Designing an antibody against the helical face of ParE

The surface covered by this antibody Fv was a largely helical face of ParE, a plasmid stabilization system protein from the Telluria group. Small and nonpolar side chains lay there among charged ones. All structures and outcomes described here are unverified computer predictions.

The target sequence, possibly one domain of the protein, was: MRLLISRRAACDLDEIAGYIARHNLQRAASFVVELRQQCQALTRMPLAFRARSDVFPGLRICSYQRYLILYRAEGGAVHVLRIAHSARDLRALLQ

The starting antibody was: VH: EVQLVESGGGLVKPGGSLKLSCTASGFTFRNRLMSWVRQTPEKRLEWVAFITNPRGYKYYPDTVKGRFTISRDNAENTLYLQMSSLKSEDTAIYYCARHSYFLMAYWGLGTTLTVSS VL: DIQMTQSPSSLSASLGGRVTITCKASQDIKKLLAWYQHKPGKGPRLLIHYASYLRPGIPSRFSGSGSGRDYSFSISNLEPEDVATYYCLQLYKNISFGAGTKLELK

Backbone model:
């Protein structure tokens, strides 16, 4: 399967990196790589994580540390919609 | 699409000051990490300054720390580099860069600073 | 501080050929390395990140590999548009570039 990271999710990654870089520039760089690697891993088991179609049609959620990867698996691809801190309101993120 | 336009370069004497600007369009400026990078006459690329979003922490290499200040105006979609105590080794083409995935992915065309007596 | 040794400093190759450029770090940088192309009058162009991941829209004739301290960048099927200076960048500690490699066509 292909991996497609949305423009908004790419922006989310940069915001996360900026937050981490306040205290640890090296960790900001490595954490972005870890999140991208987790996104890539979704293409091998796209249906392995919790479904939340009640929030958004076809939505699935993968946790990585304190962050959530919000994605859909369809059309031969994994579509990463958003990446956000686990405390965020999912409906507000996907409005 | 993404555009970064640097301006404010010129000829300055050693010890002088100059402020560079970079006007951004085609993306949500306040949400992006930004850098200044310079290319020396010897064709070396040197990172000069990094600022986080939105008001941002600022980072500098030792070569410019205390002399250069990066800043941003998110309302005007503009990145700045205030340079003071300029030296001949600061002569370079200065590029504005927007990060993506923590990498400098989009760059302007540059503006030239010459420091010469 | 991490020292990046990029080689060669210049090279010349024929159209359709293949070239390889290397960067060696003074310590393990955990693949936190990128490759940039730079042409006069333009801004640098990001080609490869995380040592081997090709940026979307970059032709597949560009490739990267490596781990630890040793990294390589290759261009196959050289085209006239590939005439440029190429730089590696490490992001493991400080942000620093290799010295660059000027590619010319014969």
């Amino acid at each position: 399967m292909r991996l497609l990271i949305s423009r908004r999710a790419a922006c989310d990654l940069d915001e996360i990196a900026g937050y981490i870089a306040r205290h640890n520039l090296q960790r900001a760089a490595s954490f972005v790589v870890e999140l991208r690697q987790q996104c890539q891993a979704l293409t091998r088991m796209p249906l392995a994580f919790r479904a939340r179609s009640d929030v958004f049609p076809g939505l699935r959620i993968c946790s990585y540390q304190r962050y959530l990867i919000l994605y859909r698996a369809e059309g031969g691809a994994v579509h990463v919609l958003r990446i956000a801190h686990s405390a965020r309101d999912l409906r507000a993120l996907l409005q | 699409e993404v555009q970064l336009v640097e301006s404010g370069g010129g000829l300055v004497k050693p010890g002088g000051s100059l402020k560079l600007s970079c006007t951004a369009s085609g993306f949500t400026f306040r949400n992006r990490l930004m850098s200044w990078v310079r290319q020396t006459p010897e064709k070396r690329l040197e990172w000069v300054a990094f600022i986080t979003n939105p008001r941002g922490y600022k980072y500098y290499p030792d070569t410019v720390k205390g002399r250069f200040t990066i800043s941003r105006d998110n309302a005007e979609n503009t990145l700045y580099l205030q340079m003071s105590s300029l030296k001949s080794e600061d002569t370079a083409i200065y590029y504005c860069a927007r990060h993506s995935y923590f990498l400098m992915a989009y760059w302007g065309l540059g503006t030239t600073l010459t420091v010469s007596s | 501080d991490i020292q990046m040794t990029q080689s060669p400093s210049s090279l010349s190759a024929s159209l359709g050929g293949r070239v390889t450029i290397t960067c060696k770090a003074s310590q393990d940088i955990k693949k936190l390395l990128a490759w940039y192309q730079h042409k006069p009058g333009k801004g640098p162009r990001l080609l490869i990140h995380y040592a081997s991941y090709l940026r979307p829209g970059i032709p597949s004739r560009f490739s990267g590999s490596g781990s630890g301290r040793d990294y390589s960048f290759s261009i196959s099927n050289l085209e006239p548009e590939d005439v440029a200076t190429y730089y590696c960048l490490q992001l493991y500690k400080n942000i620093s570039f290799g010295a660059g490699t000027k590619l010319e066509l014969k």

Numbering runs sequentially along each chain, without an antibody scheme. Binder residues are labelled heavy-chain or light-chain, and all others belong to the target.

At the start, the heavy chain covered the stretch from Ala10 to Ala29 and also reached Arg36, while the light chain met Gln26, Ser30, Val33 and Gln37. Each trial was made in, and compared with, the current lead, meaning the best design up to that point.

Given heavy-chain Y101R and F102L, both in CDR-H3, the model expected diminished binding. Heavy-chain Tyr101 had rested against Ala10, Leu13 and Arg36, and heavy-chain Phe102 against Ala17, Ala21, Leu25, Ala28 and Ala29. Both had hydrogen-bonded to Asp14 through their backbones. The variant could not be placed reliably, so its contacts were unknown. Arginine may have been repelled by Arg36, and leucine may have covered too little of the alanine-rich patch.

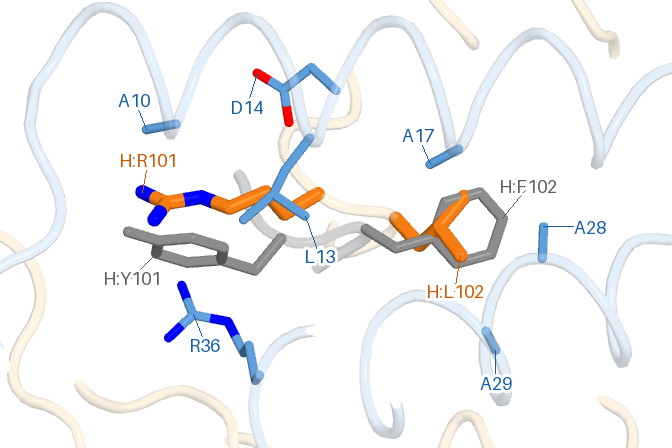
Heavy-chain Y101R and F102L near target Asp14, Ala17, Ala29 and Arg36, with old side chains gray, new ones orange and target residues blue. Here and below, any dashes link polar atoms that lie close in one sampled model; the text follows the consensus of the predictions, so the two can differ.

The variant with light-chain H49D and R55W was predicted to bind better, and it became the current lead. In the framework, light-chain His49 had only grazed Arg36, whereas the negatively charged aspartate formed a salt bridge with it. Position 55, in CDR-L2, made no lasting target contact with either side chain. The bridge was the likelier cause, although the substitutions were not separated.

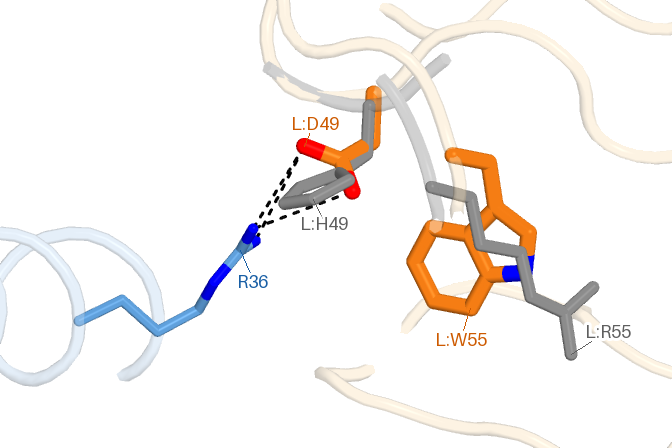
Light-chain H49D and R55W, with target Arg36.

With heavy-chain N53L, Y59R and F102I, the binder was predicted to hold the target less strongly. In CDR-H2, position 53 remained peripheral, and arginine at 59 gave up the tyrosine's packing on Leu25. Isoleucine at 102 kept Leu25 and Ala29 but lost Ala17, Ala28 and the backbone bond to Asp14. A short, branched side chain probably could not span this patch as a flat ring did.

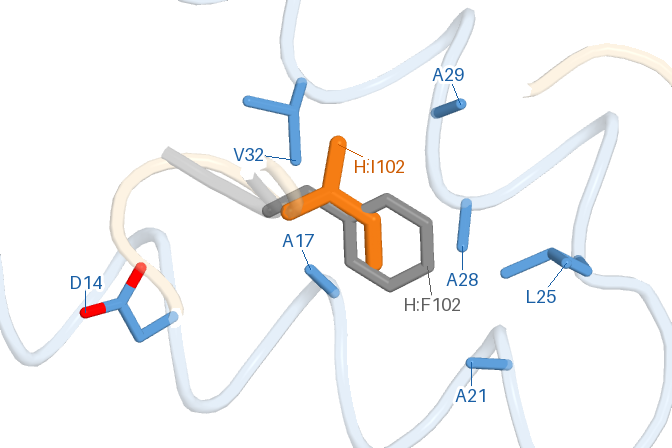
Heavy-chain F102I among target Asp14, Ala17, Leu25, Ala28 and Ala29.

Heavy-chain L33E and T52S with light-chain D49S yielded a much looser predicted binder, for which no dependable pose emerged. Heavy-chain Leu33 in CDR-H1 and Thr52 in CDR-H2 had both lain against Gly18. Glycine lets neighbours approach the helix closely, so a glutamate there risked being buried near the acidic Asp14. Serine at light-chain 49 also lacked the charge to pair with Arg36.

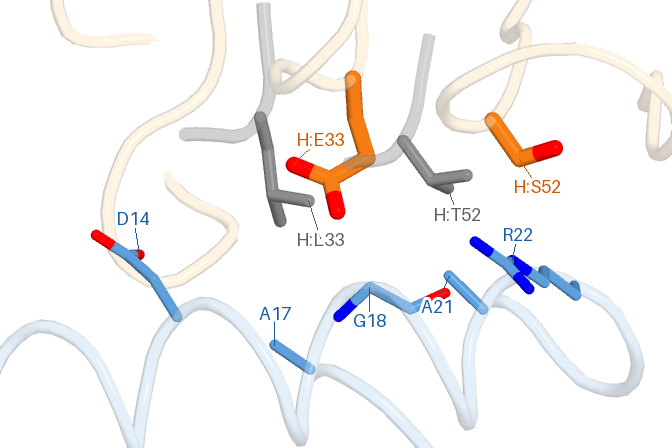
Heavy-chain L33E and T52S near target Asp14, Gly18 and Ala21.

It seemed from the model that heavy-chain Y57T with light-chain Y50K and Y53F was unfavorable to binding. The threonine, in CDR-H2, still touched Arg22. In CDR-L2, lysine at 50 kept Val33 but lost both the packing and the hydrogen bond with Gln37, and phenylalanine at 53 lost a faint contact with Arg36 and Gln37. A positive charge near Arg36 may have added to the cost.

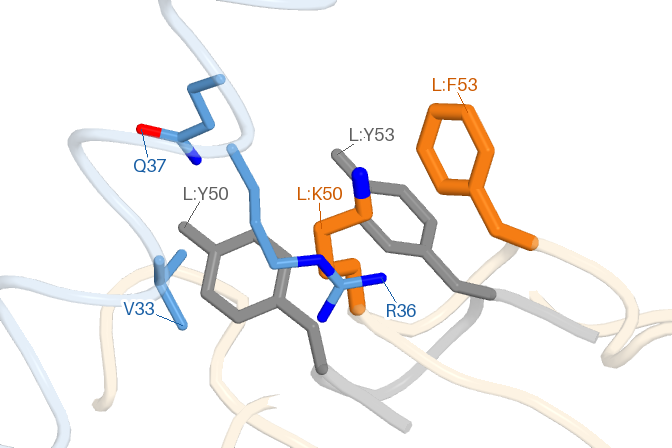
Light-chain Y50K and Y53F beside target Val33, Arg36 and Gln37.

Given heavy-chain Y101W with light-chain D49K and K93L, the model expected greatly diminished binding. It found no trustworthy arrangement of the complex. Lysine at light-chain 49 replaced the partner of Arg36 with a like charge, and tryptophan may have crowded the tyrosine's site by Ala10 and Leu13. Light-chain Lys93, in CDR-L3, had only brushed Gln26.

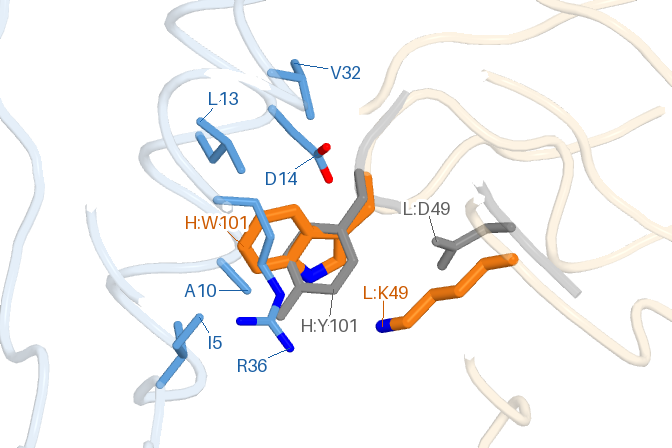
Heavy-chain Y101W and light-chain D49K near target Ala10, Leu13 and Arg36.

The heavy-chain F50Y, N53D and Y101F variant was expected to be less able to bind. In CDR-H2, tyrosine at 50 left Leu25 to hydrogen-bond with the Gly18 backbone, and aspartate at 53 gained a backbone bond to Glu15. Phenylalanine at 101 traded Ala10 for Ile5. Meanwhile heavy-chain Arg32 lost its salt bridge with Asp14 and approached the positively charged Arg7, which may have outweighed the new bonds.

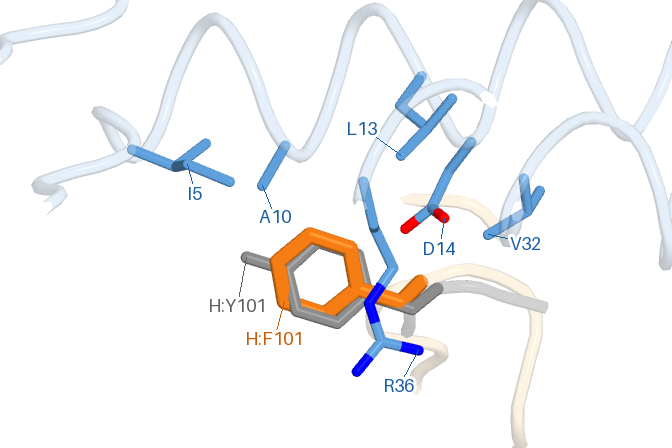
Heavy-chain Y101F among target Ile5, Ala10, Leu13 and Arg36.

Once given heavy-chain T52W and light-chain D49G, the binder was expected to bind far less strongly. Its position on the target was left uncertain. The small threonine had fitted against Gly18, where tryptophan probably lacked room, and glycine at light-chain 49 offered Arg36 no side chain at all. Either could have accounted for the loss.

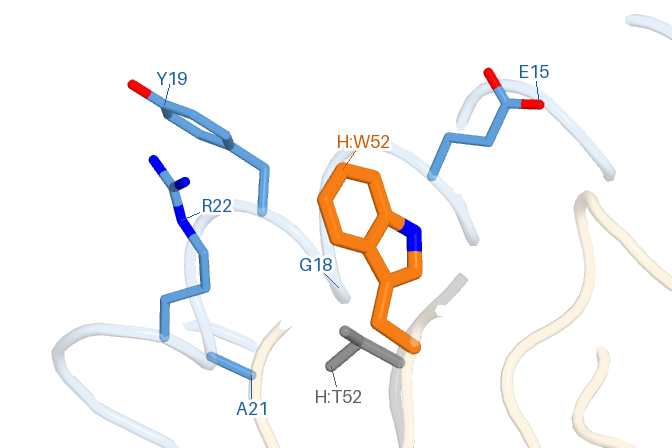
Heavy-chain T52W near target Gly18, Tyr19 and Arg22.

Heavy-chain Y57N and Y101M with light-chain D49Y yielded a far looser binder in the model. The asparagine kept Arg22 and added a hydrogen bond to its backbone. Methionine, however, abandoned Ala10 and Leu13 for Val32, and the new tyrosine scarcely reached Arg36. Heavy-chain Phe102 also lost Ala17, and light-chain Tyr50 its bond to Gln37, suggesting a widely disturbed fit.

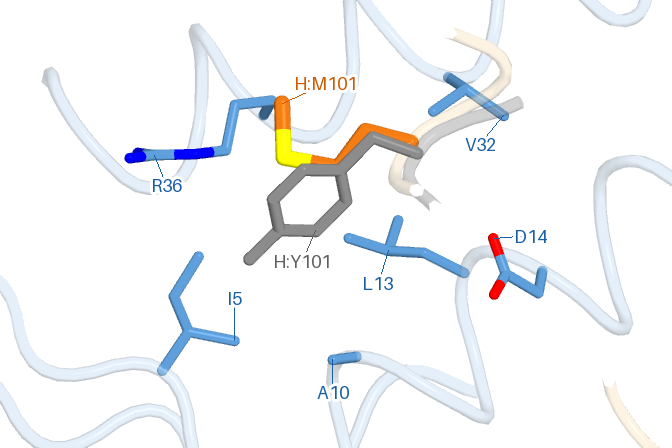
Heavy-chain Y101M among target Ala10, Leu13, Val32 and Arg36.

Heavy-chain F50M with light-chain Y50F seemed unfavorable to predicted binding. Methionine preserved the packing on Leu25. The light-chain phenylalanine still lay against Gln37, but it lost Val33 and had no hydroxyl for the hydrogen bond. New bonds from heavy-chain Tyr59 to the Ala21 and Arg22 backbone evidently did not compensate.

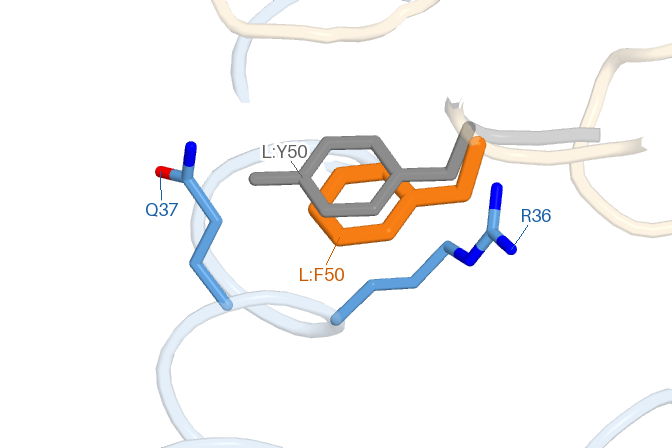
Light-chain Y50F beside target Arg36 and Gln37, with the old binder laid onto the new pose.

Given heavy-chain N31W and P54D, the model expected improved binding, and both were carried into the current lead. In CDR-H1, the asparagine had made no persistent contact in the previous lead, whereas tryptophan packed on Arg8 and Cys11. Its broad ring plausibly suited the long arginine side chain and the nonpolar cysteine. Position 54, in CDR-H2, held no stable contact before or after. Nearby, heavy-chain Arg32 gained packing on Cys11, although light-chain Tyr50 lost its bond to Gln37.

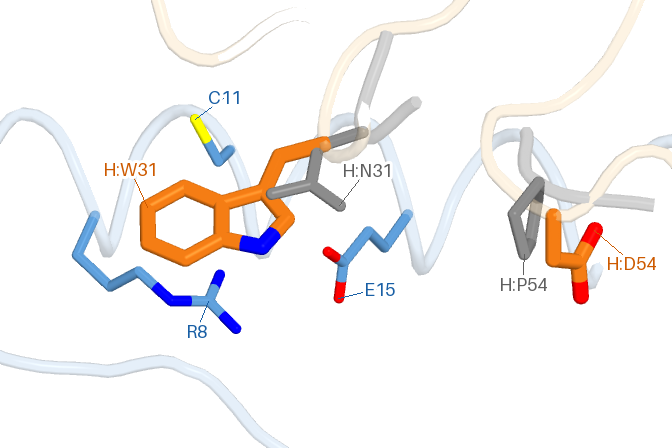
Heavy-chain N31W and P54D, with target Arg8, Cys11 and Glu15.

The variant with heavy-chain W31N and light-chain K93L was predicted to bind less well. The restored asparagine touched Cys11 but not Arg8, while leucine skimmed Gln26 much as lysine had. Light-chain Leu91 also lost Ala29. This supported a role for the tryptophan, although the accompanying substitution prevented a clean test.

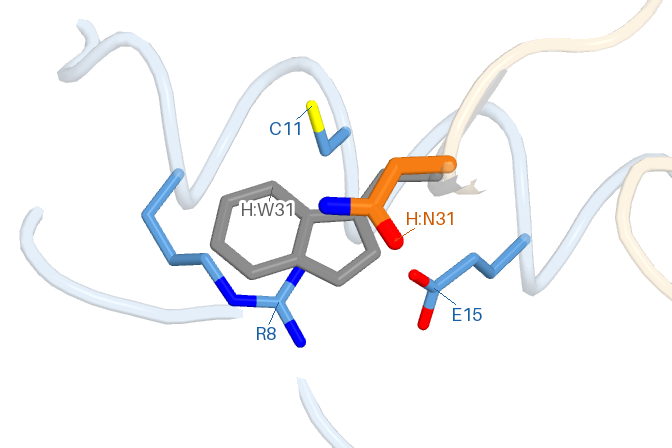
Heavy-chain W31N beside target Arg8 and Cys11.

With heavy-chain H99N and light-chain L91W, the binder was predicted to bind less strongly. Position 99, in CDR-H3, stayed at the fringe of Asp14. In CDR-L3, tryptophan extended the leucine's contact with Ala29 to Val33. Alongside some gains elsewhere, however, heavy-chain Leu33 lost Gly18, heavy-chain Trp47 lost Leu25 and heavy-chain Tyr101 lost Leu13. The cost may therefore have come from a shift in the heavy chain.

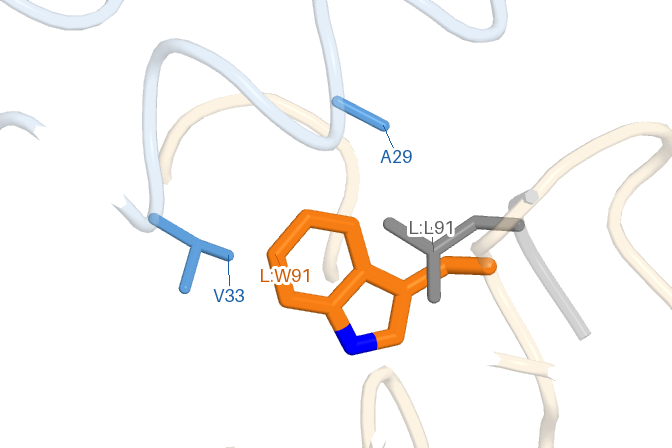
Light-chain L91W beside target Ala29 and Val33.

Heavy-chain F50M with light-chain Y92W yielded a looser modelled binder. Both positions made only glancing contacts before and after, with the CDR-L3 tryptophan lying loosely by Gln26 and Ser30. Heavy-chain Trp47 and Tyr59 both came off Leu25, and uncovering that nonpolar side chain may have mattered more than the backbone bonds heavy-chain Tyr59 gained.

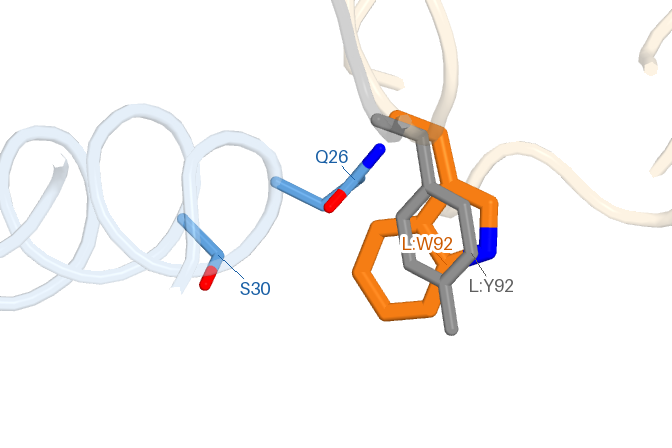
Light-chain Y92W near target Gln26 and Ser30.

It seemed that heavy-chain Y57F and Y101D were together unfavorable to predicted binding. Phenylalanine retained Ala21 and Arg22 and added Leu25. The aspartate formed a salt bridge with Arg36, but light-chain Asp49 lost its own, so the bridge had merely moved. The new aspartate also sat close to the like charge of Asp14 and gave up Ala10 and Leu13, probably a poor exchange.

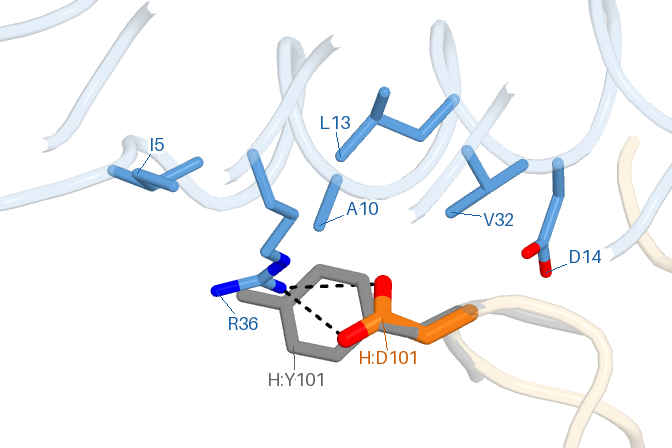
Heavy-chain Y101D among target Ala10, Leu13, Asp14 and Arg36.

Given heavy-chain Y101A and light-chain D49L, the model expected sharply diminished binding. Alanine was too short to replace the ring's packing and only grazed Asp14, Val32 and Arg36. Leucine made no lasting target contact. Arg36 thus lost both its aromatic neighbour and its acidic partner, which likely contributed to the size of the loss.

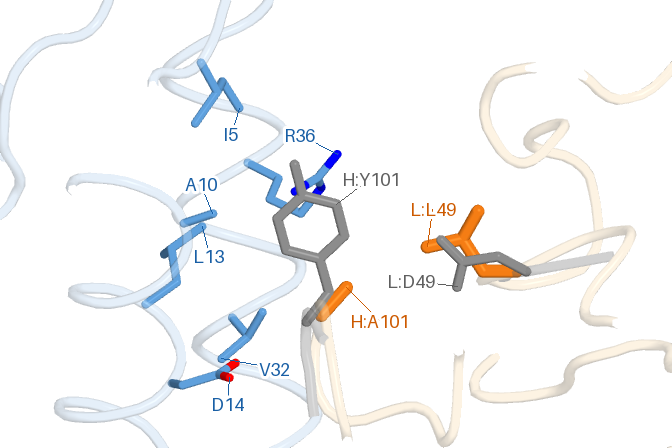
Heavy-chain Y101A and light-chain D49L near target Leu13, Asp14 and Arg36.

The light-chain D49Y and N94S variant was computed to be less able to bind. Tyrosine hydrogen-bonded to Arg36 in place of the salt bridge, while position 94, in CDR-L3, remained at the edge of Leu25. Light-chain Leu91 also lost Ala29. A neutral hydrogen bond was apparently an incomplete replacement for a charge pair.

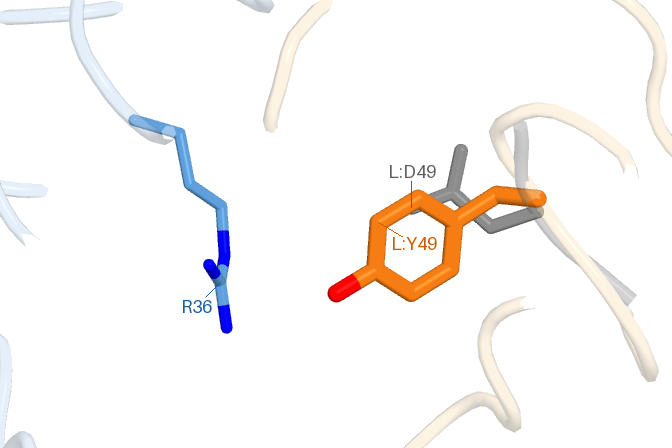
Light-chain D49Y beside target Arg36.

With light-chain L91W, K93G and I95W, all in CDR-L3, the binder was predicted to bind more strongly, and all three entered the current lead. Tryptophan at 91 again covered Ala29 and Val33. Glycine at 93 lay lightly by Leu25 and Gln26, and position 95 had no consistent target contact before or after. Heavy-chain Phe102 gained Ala21 and light-chain Tyr50 recovered its bond to Gln37, although heavy-chain Trp47 lost Leu25. Since L91W had lost when paired with heavy-chain H99N, its value may have depended on its companions, whose contacts did not explain the difference.

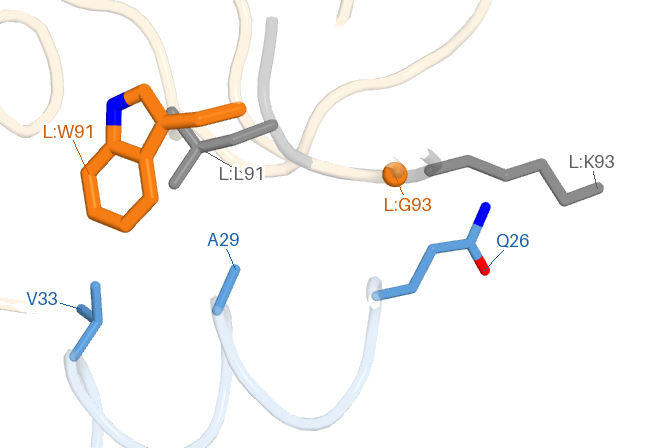
Light-chain L91W and K93G near target Gln26, Ala29 and Val33.

This was the best design overall, with a confidently modelled interface and far better predicted binding than the start. It carried heavy-chain N31W and P54D and light-chain H49D, R55W, L91W, K93G and I95W. In this complex, heavy-chain Asp54 also formed a salt bridge with Arg22.

The final sequence was: VH: EVQLVESGGGLVKPGGSLKLSCTASGFTFRWRLMSWVRQTPEKRLEWVAFITNDRGYKYYPDTVKGRFTISRDNAENTLYLQMSSLKSEDTAIYYCARHSYFLMAYWGLGTTLTVSS VL: DIQMTQSPSSLSASLGGRVTITCKASQDIKKLLAWYQHKPGKGPRLLIDYASYLWPGIPSRFSGSGSGRDYSFSISNLEPEDVATYYCLQWYGNWSFGAGTKLELK

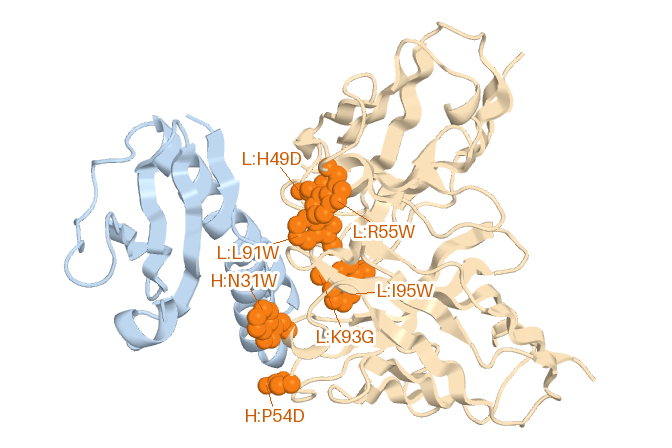
The whole final complex, with the target pale blue, the binder pale orange and side chains that differ from the start shown as orange spheres.

The predictions favored an aromatic centre in CDR-H3, with heavy-chain Tyr101 against Ala10, Leu13 and Arg36, heavy-chain Phe102 across the alanine-rich patch by Leu25, and both backbones bonded to Asp14. Around it they favored complementary charges: light-chain Asp49 for Arg36, heavy-chain Arg32 for Asp14 and, more tentatively, heavy-chain Asp54 for Arg22. Gly18 appeared to suit modest, uncharged neighbours such as heavy-chain Leu33 and Thr52. At the edges, the model preferred heavy-chain Trp31 over Arg8 and Cys11, light-chain Tyr50 at Val33 and Gln37 and, in the right setting, light-chain Trp91 over Ala29 and Val33.

They disfavored removing the acid at light-chain 49, replacing either CDR-H3 ring, bringing like charges together, and placing bulk or charge against Gly18. Added hydrogen bonds did not rescue designs that lost packing or a salt bridge. Because every trial combined substitutions, these preferences remained inferences from patterns across the predictions.